Mutations in a nanobody designed against a Desulfobacteraceae phosphoesterase

The target was a phosphoesterase from Desulfobacteraceae.

Target sequence: MERLLVFSDLHGYLSAWLTIKALAGRGDAVAIAGDLFDTRYGNYNDPDFAPDQIRSTIADLDFKLFCIYGNCDVEGFFKGFSHELSFKAFDKTIFMHHGHKDTLMIPQGTDIIIQGHTHLPQLEKTQNYIHLNPGSIAVPRNGMPTFAVIDSNSVSLMTLSGEKLASLNF

Starting nanobody (VHH), numbered sequentially rather than by an antibody scheme: DVQLQASGGGSVQAGGSLRLSCVASQNFTIIFVQGWYRQVPGSQRERVALIARSETDYAGSVEGRFTISRDNAKNSIYLQMNNLKPEDSAVYYCRARARQAYWGQGTQVTVSS

Predicted starting complex, target first:
């Protein structure tokens, strides 16, 4: 794994999904911090809303996918995700949750917390953790589509045009 | 903001071909998605084809017959439509997504049996 690309809150938009597939290259993995599908509240009148097409492509991805449910996802639509996920990358312990639940139990030894839900990018360091929210490439609350990149050296917030908005070194 | 100009529509007999073009007022240097949608009067717009860099997606009804392509030097996307059927008759709209979605005014395709 050379890079982990971090996204969140696609809300069933196929154009956002196609963008992820176009950004992910050889040696990349992808993390999605919930609300991939949004079949609970999705805009079925938008011709770009196609959660069924997104679901149909998950089995044949060219990259490793780390994905959780968000509050707008329905488990019956797609089984196989969890509501929280802890995993290792770049000798870091990463804990991913969506951020919609009132109570959060952060596993001991976590280095990086990834969340979504707010549709706003965030990157900050506390005493114990790096907090990352990639924002949304589909429905950004601040009007700016964003994602994040984690590699062996840093965590960075990115625009879709490739501009680095923020970065924290390890 | 982005302005889109779609062209290349017309009338053709079933089995024929057409090529649609969509020219953008701004450079397509971003990784945002562009595509073609179509609408028959009284129906919602439906997806026909999407493109993001080398990634493409097609509606099942057109797969194998239609090809989307992109020319960054000309700020254009294209839709090659082969083996056209009467069911393909519609107004075809191009769309580009940057910070928001932008639509062209559309071009009419009419396929006679």
């Amino acid at each position: 794994m050379e890079r982990l690309l971090v996204f969140s809150d696609l809300h069933g938009y196929l154009s956002a999904w196609l963008t992820i597939k176009a950004l992910a290259g050889r040696g990349d993995a992808v993390a999605i911090a919930g609300d991939l599908f949004d079949t609970r509240y999705g805009n079925y009148n938008d011709p770009d809303f196609a959660p069924d097409q997104i679901r149909s492509t998950i089995a044949d991805l060219d990259f490793k996918l780390f994905c959780i449910y968000g509050n707008c996802d329905v488990e019956g639509f797609f089984k196989g995700f969890s509501h929280e996920l802890s995993f290792k990358a770049f000798d870091k312990t990463i804990f991913m949750h969506h951020g919609h639940k009132d109570t959060l139990m952060i596993p001991q030894g976590t280095d990086i917390i990834i969340q979504g839900h707010t549709h706003l990018p965030q990157l900050e360091k506390t005493q114990n953790y790096i907090h990352l929210n990639p924002g949304s490439i589909a429905v950004p609350r601040n009007g700016m589509p964003t994602f994040a990149v984690i590699d062996s050296n840093s965590v960075s917030l990115m625009t879709l045009s490739g501009e680095k908005l923020a970065s924290l070194n390890f | 903001d982005v302005q889109l100009q779609a062209s290349g529509g017309g009338s053709v007999q079933a089995g024929g071909s057409l090529r649609l073009s969509c020219v953008a007022s701004q450079n397509f240097t971003i990784i945002f998605v562009q595509g073609w949608y179509r609408q028959v009067p009284g129906s919602q717009r439906e997806r026909v084809a999407l493109i993001a860099r080398s990634e493409t997606d097609y509606a099942g009804s057109v797969e194998g017959r239609f090809t989307i392509s992109r020319d960054n030097a000309k700020n254009s996307i294209y839709l090659q439509m082969n083996n056209l059927k009467p069911e393909d008759s519609a107004v075809y709209y191009c769309r580009a997504r940057a910070r928001q979605a932008y639509w062209g005014q559309g071009t009419q395709v009419t396929v006679s049996s």

All structures were predicted, and every binding outcome was computed from them rather than measured.

The first candidate, p.Phe32Arg/p.Arg99Asn, was predicted to weaken binding greatly. In the starting binder, Phe32 of CDR1 lay against target Leu160, and Arg99 of CDR3 grazed target Gly143, Met144 and Pro145. Neither replacement held a steady contact. Giving up a hydrophobic contact with nothing in return was a plausible cause, although the two mutations were not separated. The starting sequence remained the working design.

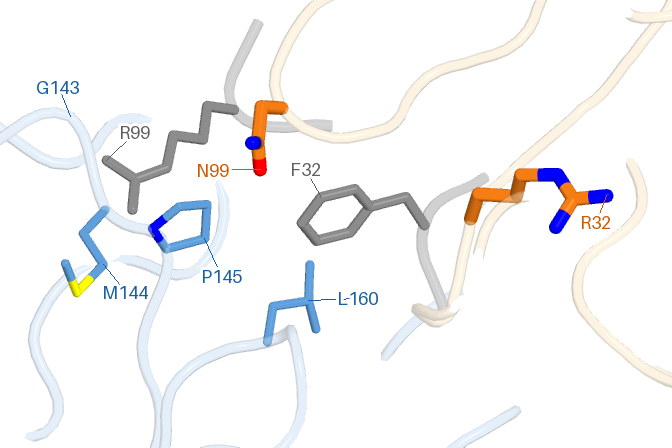
Binder p.Phe32Arg/p.Arg99Asn with target Gly143, Met144, Pro145 and Leu160, showing old side chains in gray, new ones in orange and target residues in blue. Dashes in these pictures mark polar contacts in a single prediction; some don't hold up in repeat predictions, and the text doesn't count them.

For p.Ile31Lys, predicted affinity went down. Binder Ile31 in CDR1 had no stable partner, whereas the lysine reached Ser161 in a target loop. The added contact did not explain the decline, and the mutation was dropped.

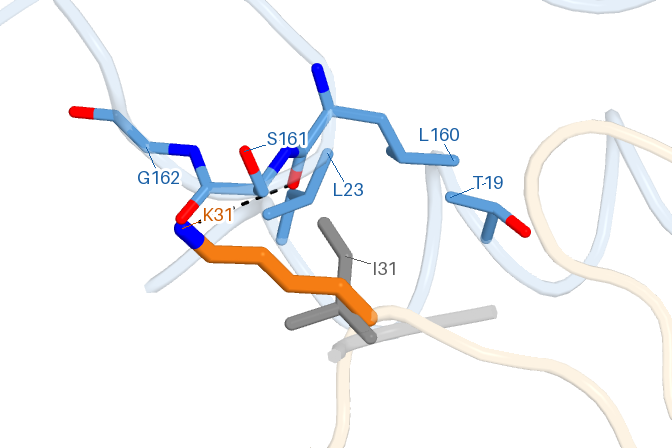
Binder p.Ile31Lys with target Thr19, Leu23, Leu160, Ser161 and Gly162.

Against the working design, p.Arg97His was expected to win on binding. Arg97 in CDR3 had hydrogen-bonded to the backbone of target Ala138. The histidine instead rested against target Ser15 and Asp48 and formed a hydrogen bond with Ser15. Binder Arg95 moved its salt bridge from target Asp48 to Asp46, and binder Arg53 lost its hydrogen bond to the backbone of target Ala22. A compact ring apparently suited the space by Ser15 and Asp48 better than a long, flexible cation. The mutation was carried forward.

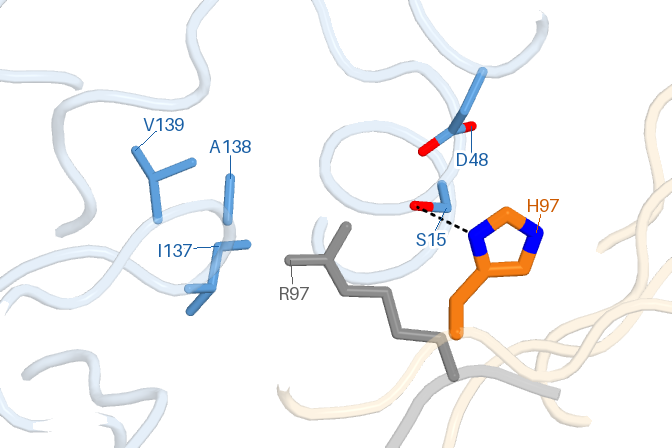
Binder p.Arg97His with target Ser15, Asp48, Ile137, Ala138 and Val139.

For modelled binding, p.Ile30Thr/p.Val33Ala was beneficial. In CDR1, position 30 had no steady contact before or after, and alanine preserved the contact of Val33 with target Ser15. Elsewhere, binder Phe32 gained packing against target Ser15 and Leu160, and binder Asp57 against target Leu18. A smaller residue at 33 may have let the binder settle closer to the target helix, though a contribution from Thr30 could not be excluded. Both mutations entered the working design.

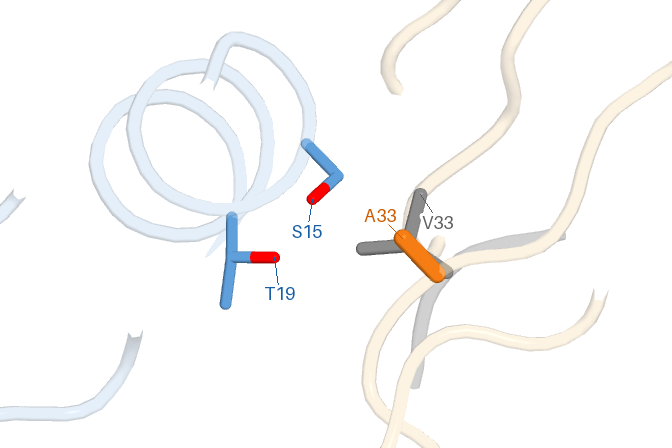
Binder p.Val33Ala with target Ser15 and Thr19.

Compared with the working design, p.Phe32Ile/p.Arg95Asn was predicted to be a much weaker binder. Phe32 had spanned target Ser15, Thr19 and Leu160, but isoleucine reached only Leu160. In CDR3, neutral Asn95 lost the salt bridge with target Asp46 and found no other partner. Either loss could have mattered, and a new hydrogen bond from binder Arg99 to the backbone of target Gly143 evidently did not compensate. The candidate was discarded.

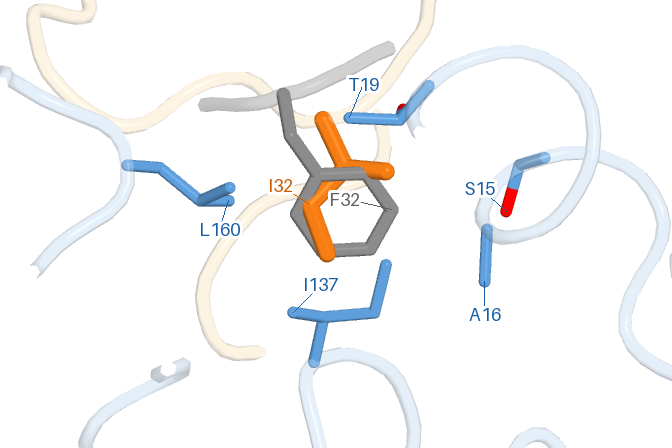
Binder p.Phe32Ile with target Ser15, Ala16, Thr19, Ile137 and Leu160.

With p.Ala33Gln/p.Leu50Met introduced, the binder was modelled as a far looser partner. Gln33 still touched target Ser15, and Met50 in CDR2 still touched target Leu14. However, binder His97 lost its packing against target Ser15 and Asp48, while binder Arg95 regained its salt bridge to Asp48. The longer side chains may have displaced the histidine ring. Neither mutation was kept.

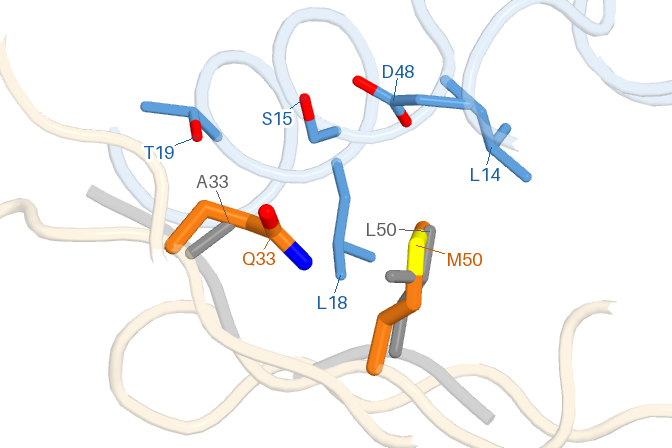
Binder p.Ala33Gln/p.Leu50Met with target Leu14, Ser15, Leu18, Thr19 and Asp48.

The mutation p.Thr56Tyr left predicted binding about as it was. Threonine and tyrosine alike only brushed target Leu18 from this CDR2 position, although binder Leu50 picked up a contact with that residue. The large ring seemed to find little surface to cover, and the working design retained Thr56.

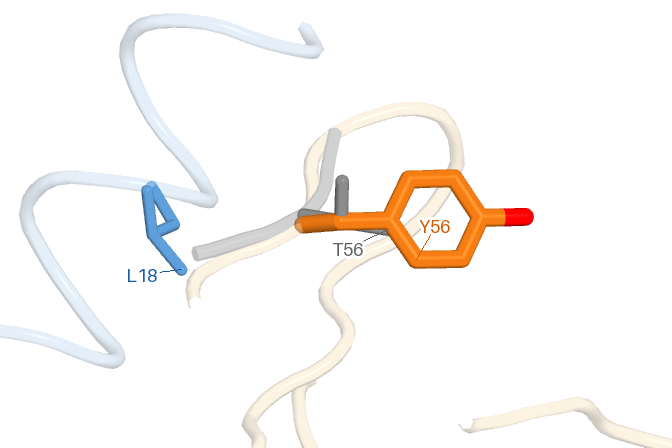
Binder p.Thr56Tyr with target Leu18.

For p.Glu55Ile/p.His97Tyr, computed affinity fell sharply. In CDR2, Ile55 kept the contacts of the glutamate with target Leu18 and Ala22 but lost Lys21. Tyr97 stayed against target Ser15 and Asp48, now hydrogen-bonding to Asp48 instead of Ser15. Binder Phe32 lost contact with target Ser15, while binder Leu50 gained target Leu18. The longer, hydroxyl-bearing ring may have disturbed its neighbors, but its effect was not isolated. The pair was rejected.

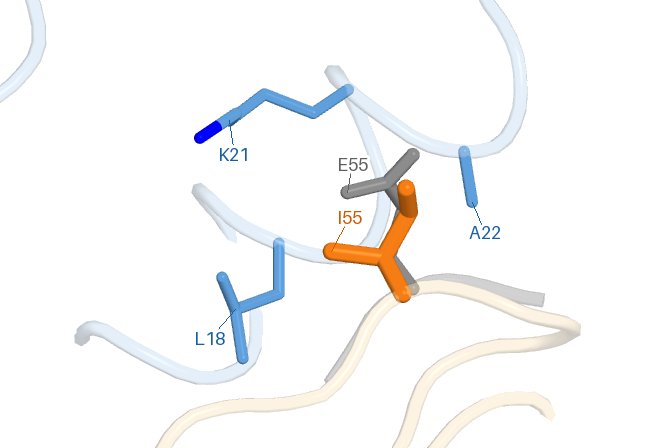
Binder p.Glu55Ile with target Leu18, Lys21 and Ala22.

Against the working design, p.Phe32Trp roughly tied on predicted binding. Tryptophan maintained packing with target Thr19 and Leu160 but not Ser15, and binder His97 lost its hydrogen bond to that serine. The broader aromatic surface may have offset these losses. The mutation was not adopted.

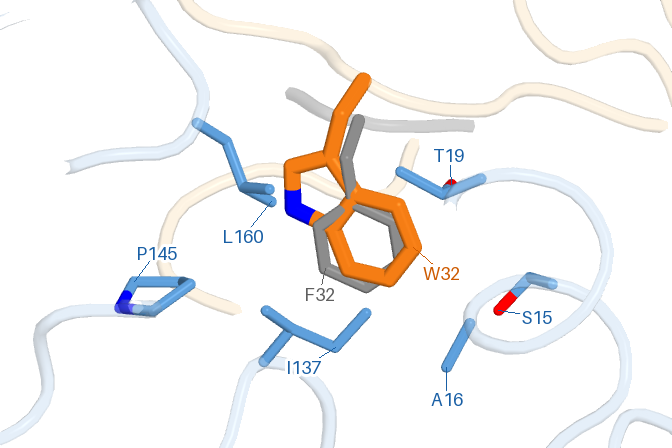
Binder p.Phe32Trp with target Ser15, Ala16, Thr19, Ile137, Pro145 and Leu160.

For computed binding, p.Glu55Ala was essentially neutral. Like isoleucine before it, alanine touched target Leu18 and Ala22 and gave up Lys21. Contact with that lysine therefore appeared dispensable, suggesting that the earlier decline with p.Glu55Ile/p.His97Tyr arose from the tyrosine, the branched isoleucine or their combination. Glu55 stayed in the working design.

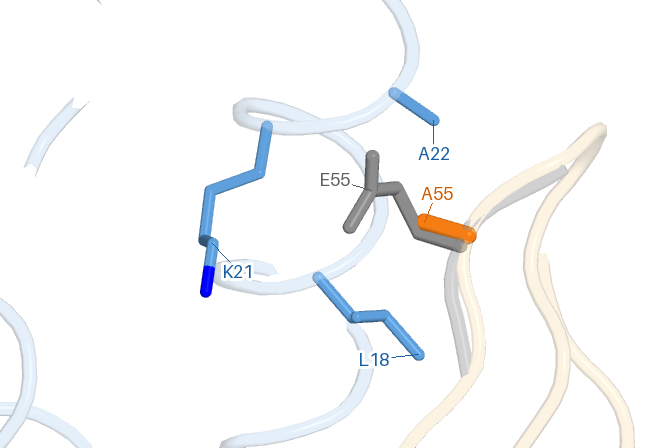
Binder p.Glu55Ala with target Leu18, Lys21 and Ala22.

Compared with the working design, p.Phe32Arg/p.His97Phe was predicted to be the stronger binder. Where Phe32 had offered only packing, Arg32 hydrogen-bonded to the backbones of target Ser15 and Ile137 and to the Ser15 side chain. It also lay along target Ala16, Thr19 and Leu160, and its own backbone hydrogen-bonded to Thr19. Phe97 kept a ring against target Ser15 and Asp48 without the hydrogen bond of histidine, and binder Leu50 gained contact with Ser15.

Arg32 had found no steady partner in the first candidate, so its fit apparently depended on the surrounding binder residues, which now differed at positions 30, 33, 97 and 99. Phe97 may, for example, have left target Ser15 free to bond with the arginine. Neither mutation could be credited alone, and both were carried forward.

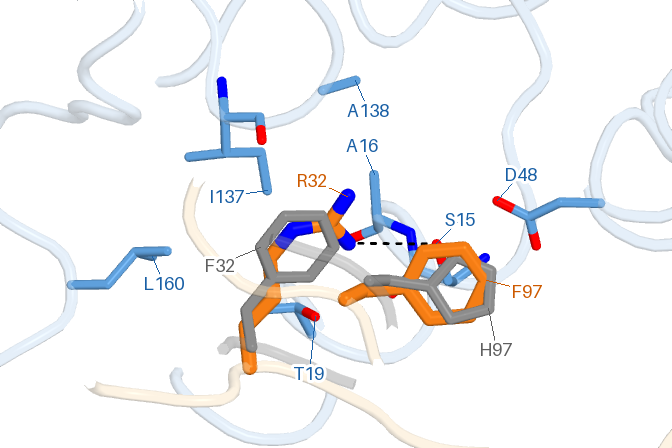
Binder p.Phe32Arg/p.His97Phe with target Ser15, Ala16, Thr19, Asp48, Ile137, Ala138 and Leu160.

Introducing p.Leu50Phe was expected to give the target a far looser partner. Leu50 had touched target Leu14 and Ser15, and phenylalanine extended to Leu18 and Asp48 as well. Binder Arg47 gained a hydrogen bond to target Gln53, and binder Arg53 reached target Leu23 and the Leu160 backbone. In exchange, binder Arg32 lost target Ala16, binder Ala33 lost target Ser15, and binder Asp57 lost its hydrogen bond to Gln53. The bulky ring probably wedged the binder out of its close fit, despite the added contacts. Leu50 was retained.

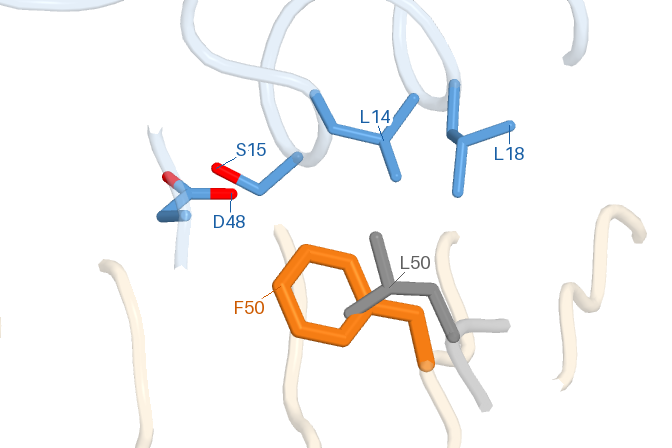
Binder p.Leu50Phe with target Leu14, Ser15, Leu18 and Asp48.

The pair p.Ala52Glu/p.Arg53Met greatly weakened predicted binding. In CDR2, Ala52 had rested on target Leu18 and Arg53 on target Ala22. The candidate could not be placed reliably on the target, so its contacts were unknown. A larger, charged side chain would plausibly be unfavorable against the leucine, but removing the arginine may also have contributed. The working design was unchanged.

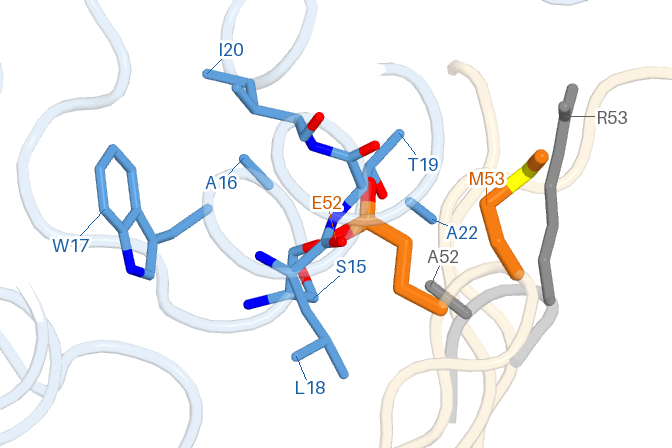
Binder p.Ala52Glu/p.Arg53Met, superimposed on the pose of the earlier design, with target residues including Ser15, Leu18, Thr19 and Ala22.

For p.Ala33His, modelled affinity dropped steeply. The methyl group of Ala33 had sat against target Ser15, and with histidine no dependable binding arrangement emerged. Together with the valine and glutamine variants, this single mutation suggested that there was little room at binder position 33. Alanine was kept.

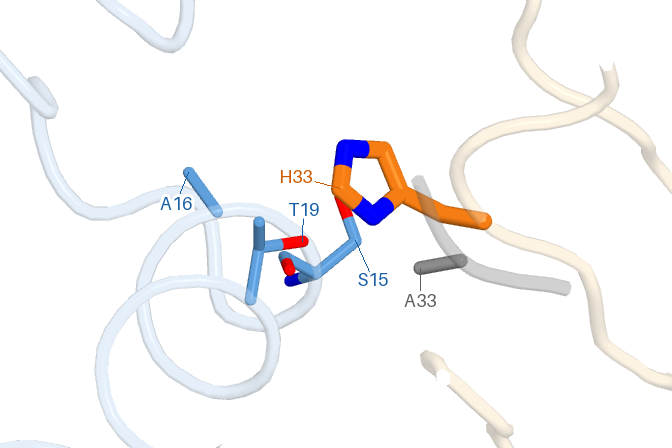
Binder p.Ala33His with target Ser15, Ala16 and Thr19.

Against the working design, p.Arg32Pro/p.Phe97Ile was predicted to lose heavily on binding. Pro32 still touched target Thr19 and Leu160, but it lacked both a guanidinium group and a backbone NH and made none of the hydrogen bonds of the arginine. Ile97 remained against target Ser15 and Asp48, and binder Arg99 gained contact with target Gly143. The lost hydrogen bonds were a likely cause, perhaps compounded by removal of the ring at 97. The candidate was set aside.

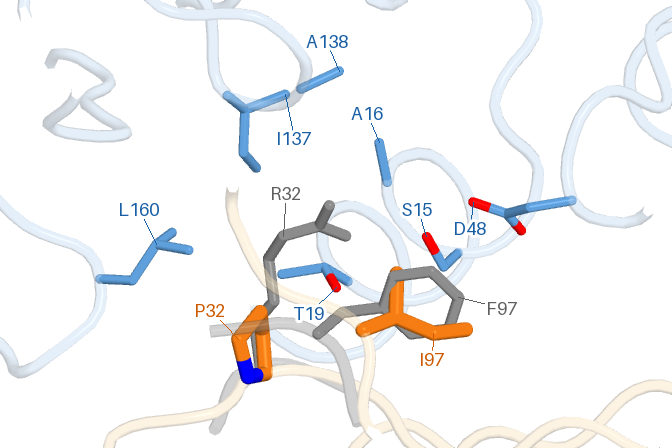
Binder p.Arg32Pro/p.Phe97Ile with target Ser15, Ala16, Thr19, Asp48, Ile137, Ala138 and Leu160.

For predicted binding, p.Leu50Asp/p.Phe97Thr was highly detrimental. Leu50 had covered target Leu14 and Ser15, and Phe97 target Ser15 and Asp48. The new complex was too uncertain for contacts to be assigned. Smaller, polar residues presumably removed packing around Ser15, and the aspartate would have brought a charge beside hydrophobic Leu14. Neither mutation was retained.

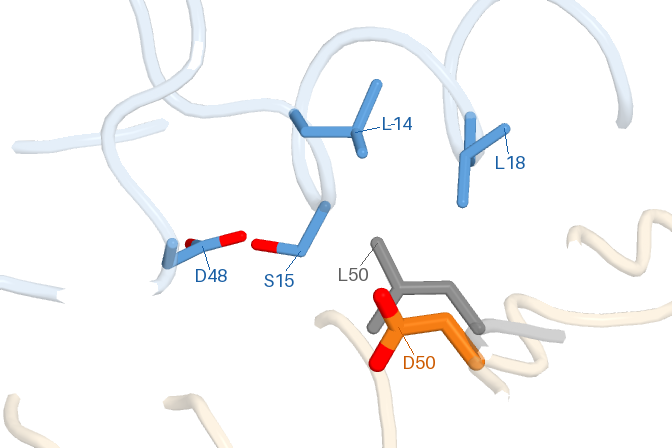
Binder p.Leu50Asp with target Leu14, Ser15, Leu18 and Asp48.

Compared with the working design, p.Phe97Asn was computed to be the weaker binder. Asparagine still touched target Ser15 but no longer reached Asp48, consistent with a benefit from a ring broad enough to span both. Phe97 stayed in the binder.

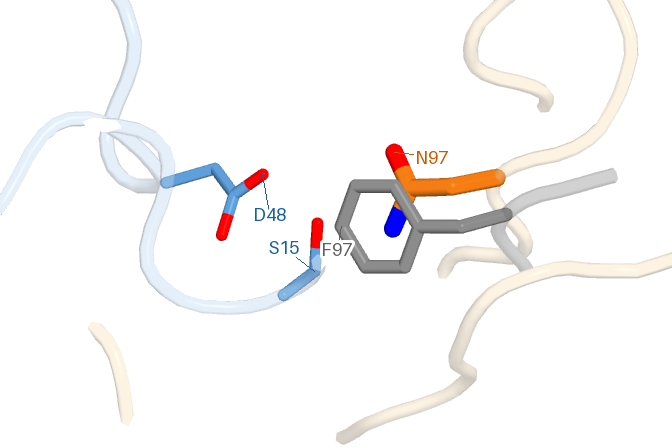
Binder p.Phe97Asn with target Ser15 and Asp48.

The best design overall carried p.Ile30Thr/p.Phe32Arg/p.Val33Ala/p.Arg97Phe relative to the starting nanobody. It was predicted to bind far better than the start, and its interface was modelled with confidence.

Final sequence: DVQLQASGGGSVQAGGSLRLSCVASQNFTTIRAQGWYRQVPGSQRERVALIARSETDYAGSVEGRFTISRDNAKNSIYLQMNNLKPEDSAVYYCRAFARQAYWGQGTQVTVSS

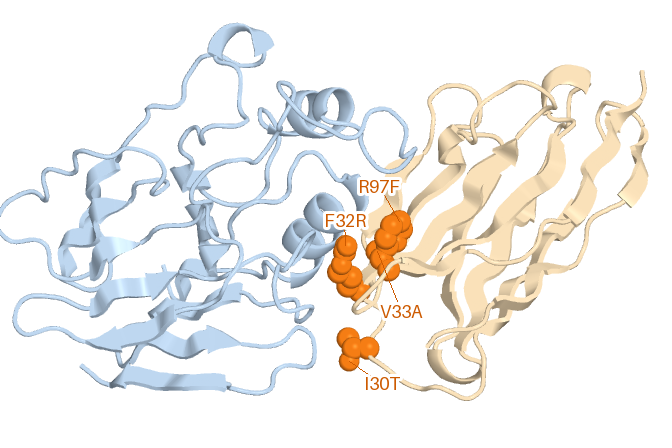
The final complex, with the target in pale blue, the binder in pale orange and the side chains that differ from the start as orange spheres.

Taken together, the predictions favored a close fit around target Ser15, carried by binder positions 32, 33, 50 and 97. At 32 they preferred an arginine that hydrogen-bonded to target Ser15 and Ile137 while lying along Thr19 and Leu160, an arrangement seen in the company of Thr30, Ala33 and Phe97. Alongside His97, phenylalanine and tryptophan served about equally at 32. They also favored a very small residue at 33, leucine at 50 against target Leu14, and a compact ring, phenylalanine or histidine, at 97 across target Ser15 and Asp48. Around this core, the best model retained binder Arg95 paired with target Asp46, binder Ala52 and Arg53 on target Leu18 and Ala22, binder Asp57 bonded to target Gln53, and framework Tyr37 and Trp103 on target Pro47. Alanine at binder position 55 and tyrosine at 56 were tolerated without gain. The predictions disfavored lysine at 31, bulk at 33, phenylalanine at 50 and asparagine at 97. On the evidence of paired mutations only, they also argued against acidic residues at 50 or 52, isoleucine or proline at 32, tyrosine at 97 and loss of Arg95.